Engineer: A loop aspartate stands out at this site, with both charged and nonpolar binder side chains against it. The target is a MobA-like NTP transferase domain-containing protein from Actinomycetes, and the design is a 67-residue minibinder.

The target sequence is: MRGSAMTSVLVRCGGLGSRLGPAGAQRQKTMLELDGTPLLELVLSQACPAVPAPAPIVLLTGHRARDVETAVPGWRHRIDQRIRAIRENAPGPAGVLGVAAQLPAPIVLVSGNVVLPYSLLLPRLLRQWDRDGRPVVAGSSRWCTSRHHTVDAHAGTVTSWHRWPHREGGRYELLDAYLLTTNVLDLMRHAPCAPISHTRALAALVPGGTVAFTEFSGDWLHVETLTDLTVTPSRKAVLCPQQS

The starting binder is: MKTEKEIRKLLKKRNELFKKNDEGKLTEEDARILVKIILTLMNPEDFELKEKVEKELEEEEAREEGR

How do they meet?

Analyst: That aspartate is target D219, which pairs with R14 on binder helix 1. Helix 2 lies against hydrophobic target residues, including V115, L116, P117 and L221, while acidic residues on helix 3 face target R142. All structures here come from a model, and the effects on binding are computed from them, not measured.

Engineer: With the starting design as our reference, what does N21D do? Binder N21, on helix 1, only grazes target T230, V231 and S234.

Analyst: Predicted binding is unchanged. The aspartate finds no lasting partner, so those light contacts probably contribute little. The reference stays.

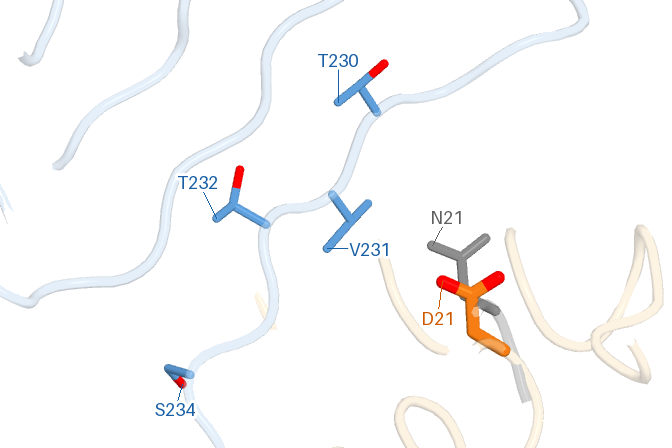
Binder mutation N21D is shown near target T230, V231 and S234, with the old side chain gray, the new one orange and target residues blue. Dashes in these pictures mark polar contacts in a single prediction; a bond that most other predictions lack is treated as absent in the text.

Engineer: What about N15F? Binder N15 is also on helix 1 and has no stable contact with the target.

Analyst: It is predicted to be tolerated, with no gain, and is not kept. The ring also fails to engage the target. Binder D22 gains a hydrogen bond to target S234 and binder I38 meets target V231, apparently to little effect.

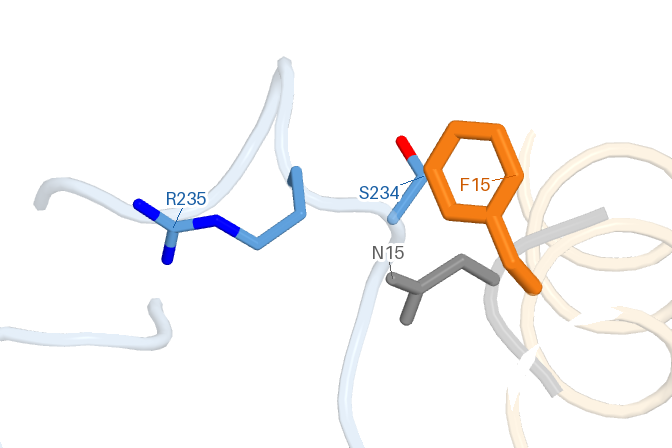
Binder mutation N15F is shown with target S234 and R235.

Engineer: Suppose we combine P44D and E51D on helix 3. Binder P44 rests on target L120, and binder E51 brushes target S217.

Analyst: That candidate scores below the reference. D51 forms a salt bridge with target R142, but D44 has no steady partner, the binder shifts, and its I38 leaves target D219. Replacing a nonpolar contact with a charge beside leucine may cost more than the bridge returns, though neither mutation is tested alone.

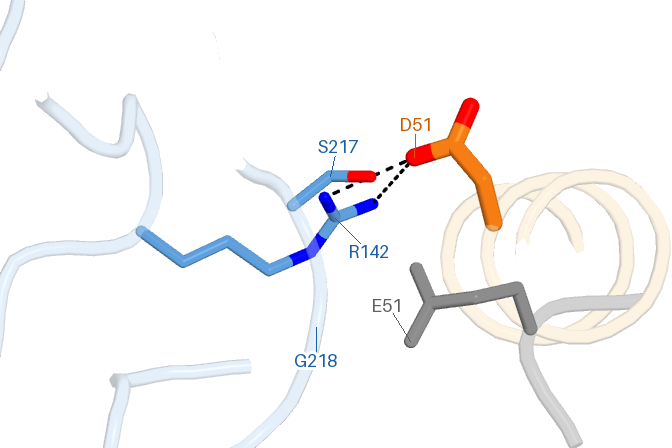
Binder mutation E51D is shown with target R142, S217 and G218.

Engineer: Back at binder N15, which has no regular partner, how does N15Y fare?

Analyst: Computed binding holds level, so the starting design remains the reference. Tyrosine makes no lasting contact, just like asparagine and phenylalanine, which suggests that this position lies outside the working interface.

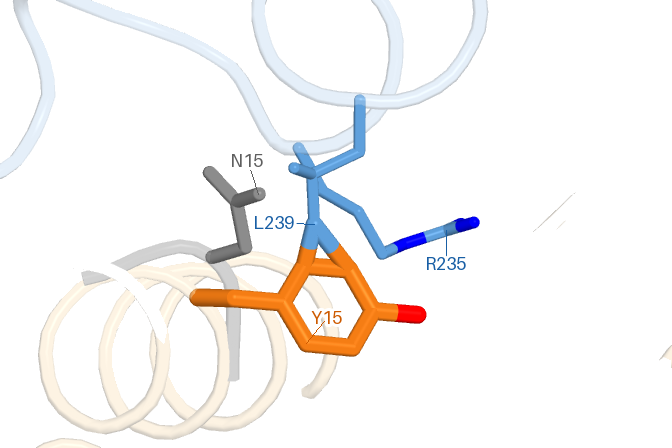
Binder mutation N15Y is shown with target R235 and L239.

Engineer: And N21R with E61Q? Binder N21 skims target T230, V231 and S234, while E61 on binder helix 3 has no steady contact.

Analyst: Predicted binding is stronger, and both mutations enter the reference. R21 only brushes target L229, and Q61 stays unengaged. Arginine offers greater reach and a positive charge, but these contacts do not explain the gain or show which mutation supplies it.

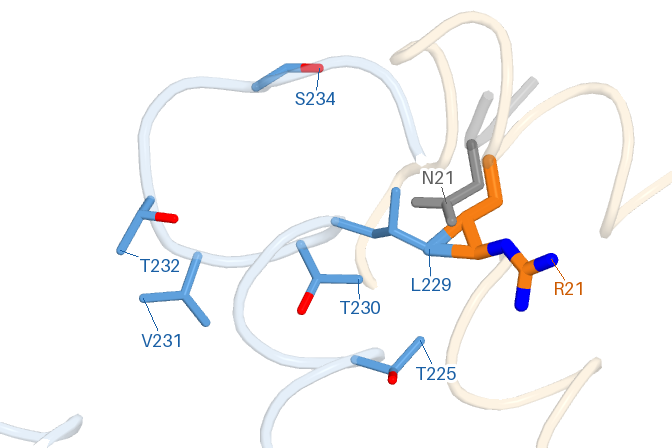
Binder mutation N21R is shown with target L229, T230, V231 and S234.

Engineer: From there, consider R14Q with L41Y. Binder R14 lies against target W143 and forms a salt bridge with D219. Binder L41, on helix 2, lightly touches that same aspartate.

Analyst: Computed binding goes down, and the pair is dropped. Q14 offers target D219 only a neutral hydrogen bond, and Y41 still hardly reaches it. Binder F18 also moves from target W143 to P233, and binder K50 nears the like-charged target R235. Losing the charge pair and the tryptophan contacts is a plausible cause, although the tyrosine may contribute.

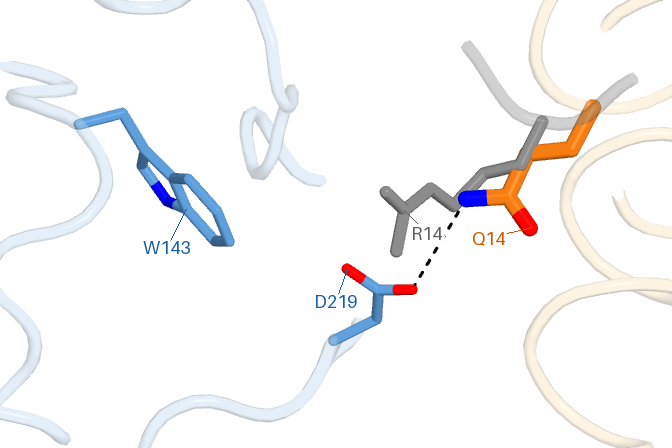
Binder mutation R14Q is shown with target W143 and D219.

Engineer: Another candidate combines L11A, I38L and E54D, one on each helix. Binder L11 has no stable contact, and I38 sits against target L221. Binder E54 leans on target R142 and pairs with its charge, but also lies near the negative target D219.

Analyst: The combination is predicted to be advantageous and becomes the reference. The binder repositions: its L38 and M42 meet target D219, its E51 lies against target S217 with a hydrogen bond, and its L39 leaves target L221. A11 remains unengaged, while D54 stays near target D219 and lacks the R142 bridge in this model. Better seating along that target loop may be the reason, but this comparison cannot single out a mutation.

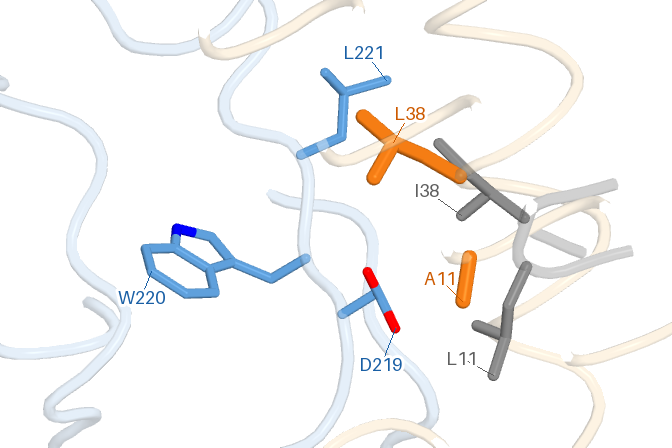
Binder mutations I38L and L11A are shown with target D219, W220 and L221.

Engineer: What happens with M42L? Binder M42, on helix 2, touches target V115, L116, P117, D219, W220 and L221.

Analyst: Predicted binding is far weaker, so methionine stays. Leucine keeps target L116, P117 and D219 but loses V115, W220 and L221, and the binder moves. Hydrophobicity alone seems insufficient. The long, flexible methionine probably reaches into a space that a shorter, branched side chain cannot fill.

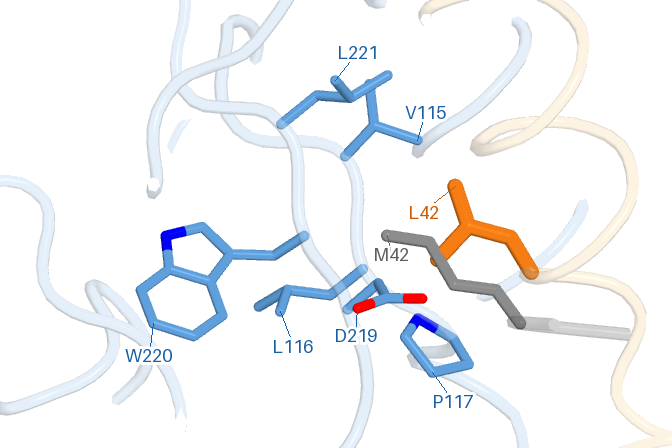
Binder mutation M42L is shown with target V115, L116, P117, D219, W220 and L221.

Engineer: How about E28R with D54N? Binder E28, on helix 2, grazes target V231, and binder D54 sits near the like charge of target D219.

Analyst: Predicted binding is reduced, and neither is kept. N54 hydrogen-bonds to the backbone of target S217, while R28 only skims target V231, T232 and P233. The binder shifts, taking its K50 away from target R142. Relieving like-charge contacts ought to help, so the contacts do not explain the loss. Perhaps removing acidic residues weakens the broader attraction to target R142.

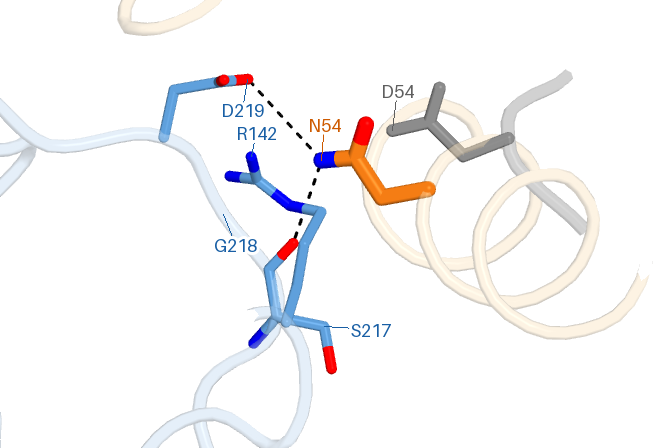
Binder mutation D54N is shown with target R142, S217 and D219.

Engineer: Take R21A with M42F. In the present reference, binder R21 hydrogen-bonds to the backbone of target C144, and binder M42 spans target V115 to P117 and D219 to L221.

Analyst: This candidate scores far below the reference. A21 loses the hydrogen bond and just brushes target K236, while F42 misses target W220 and L221. As the binder moves, its L39 meets target L42, but its E51 loses packing with target S217 and a salt bridge to R142 seen in the reference. The rigid ring may fit poorly, though the lost arginine could share the blame.

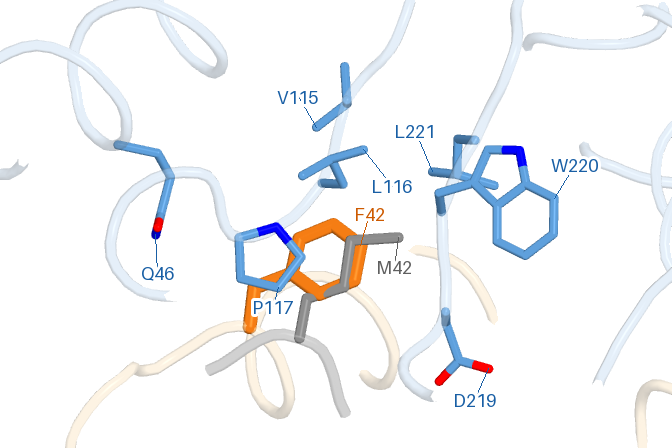
Binder mutation M42F is shown with target Q46, V115 to P117 and D219 to L221.

Engineer: What does E58Y do? Binder E58, on helix 3, forms a salt bridge with target R142.

Analyst: It is predicted to be damaging, so glutamate stays. Tyrosine makes only glancing contact with target V238, C240 and P241. In the shifted complex, binder R21 and L34 meet target L229, and binder K36 meets target D35. These additions apparently cannot replace the charge pair.

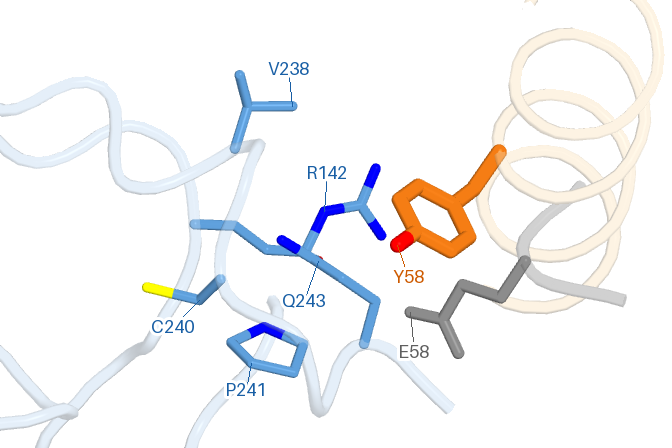
Binder mutation E58Y is shown with target R142, V238, C240 and P241.

Engineer: And Q61E, restoring the original residue where binder Q61 has no steady partner?

Analyst: Predicted binding is unchanged, and the reference keeps Q61. Glutamate is equally unengaged. This suggests that N21R supplies the gain in the earlier pair, although the surrounding design now differs.

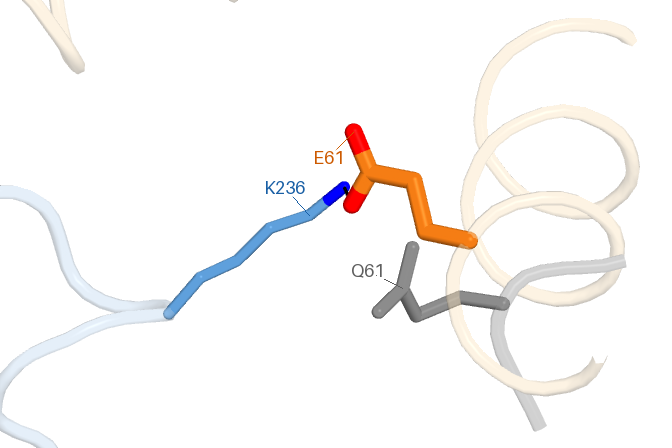
Binder mutation Q61E is shown with target K236.

Engineer: Farther along helix 3, binder E64 also lacks a stable contact. What about E64R?

Analyst: Computed binding goes up, making this the reference. R64 has no steady partner either, but binder R32 now rests on target T230 and binder K36 on target D35. The charge reversal may act indirectly, through overall electrostatics or helix positioning; no direct contact explains it.

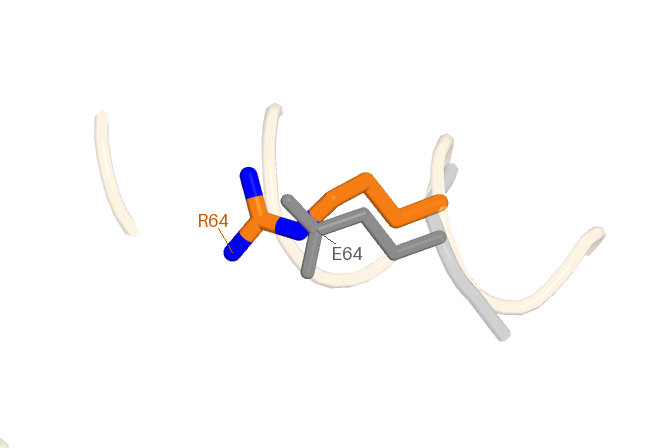
Binder mutation E64R is shown with no target residue close enough to draw.

Engineer: What if L38I restores the original isoleucine? Binder L38 now lies against target D219 and L221.

Analyst: Predicted binding is weaker, so leucine stays. I38 keeps only target L221. The binder shifts, bringing its M42 against target L221 and its D54 against target R142, but its R21, R32 and L41 lose target C144, T230 and D219, respectively. Branching next to the backbone probably seats helix 2 less well, which supports a role for I38L in the earlier triple mutation.

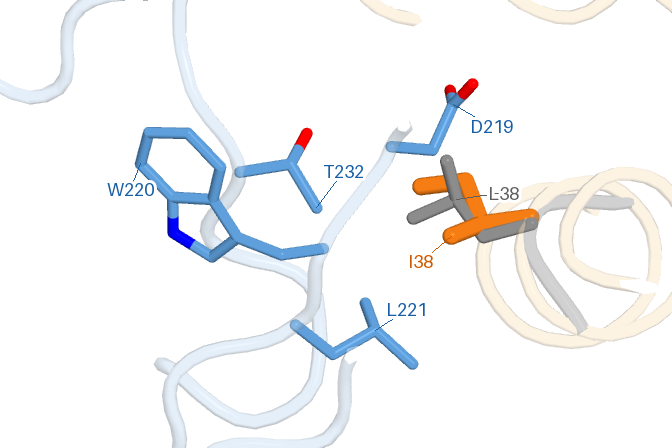
Binder mutation L38I is shown with target D219, W220 and L221.

Engineer: Consider R21A, M42F and E58Q together. Binder R21 bonds to the target C144 backbone, and binder E58 pairs with target R142. Binder M42 touches target V115 to P117, D219 and W220.

Analyst: Predicted binding is greatly reduced, and the reference stands. A21 and Q58 have no lasting contacts. F42 gains a backbone hydrogen bond to target Q46 but loses W220. The binder moves, and its R14, R32 and L41 come off target W143, T230 and D219, respectively. The loss probably combines poorer packing with missing polar contacts, in unknown proportions.

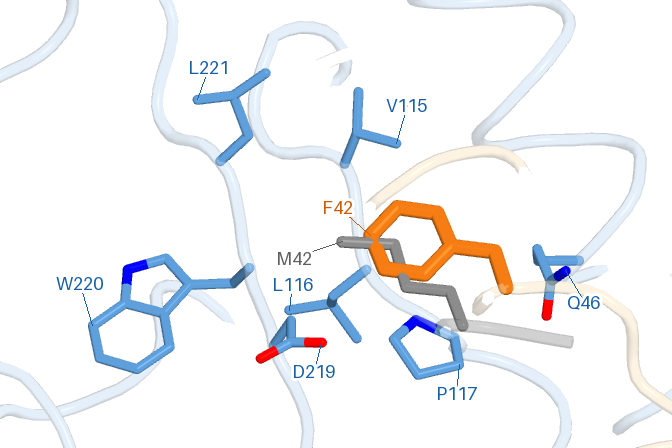
Binder mutation M42F is shown among target Q46, V115, L116, P117, D219 and W220.

Engineer: Which design comes out best overall?

Analyst: The one carrying L11A, N21R, I38L, E54D, E61Q and E64R. It scores far above the start, and its interface is predicted with confidence.

Its sequence is: MKTEKEIRKLAKKRNELFKKRDEGKLTEEDARILVKILLTLMNPEDFELKEKVDKELEEEQARREGR

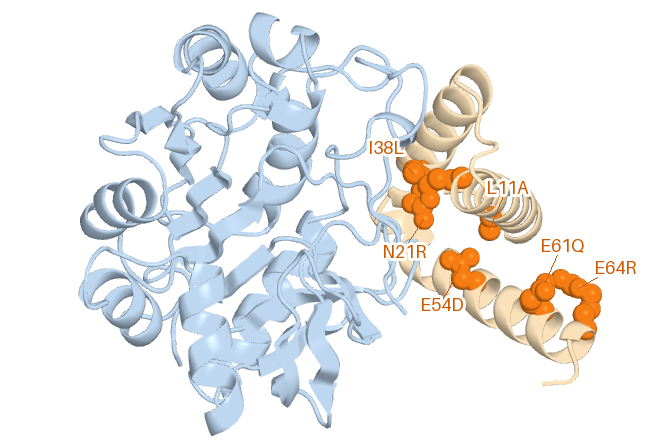
The whole final complex is shown with the target pale blue, the binder pale orange and the side chains that differ from the start as orange spheres.

Engineer: So what does this target want from a binder?

Analyst: The predictions favor precisely shaped packing from helix 2: methionine at binder position 42, between target V115 to P117 and the D219 loop, and leucine at 38, against target D219 and L221. They also favor acidic residues facing target R142. Binder E51, D54 and E58 all pair with it in the final model, with the clearest evidence for E58.

Support is less direct for binder R14 against target D219 and W143, binder R21 at the target C144 backbone, and binder P44 on target L120, because those residues change only in combinations. Arginine is favored at binder position 64 without a direct contact, while positions 15 and 61 tolerate the substitutions tried. The predictions argue against leucine or probably phenylalanine at 42, isoleucine at 38, and giving up the salt bridges made by binder E58 and, less certainly, R14.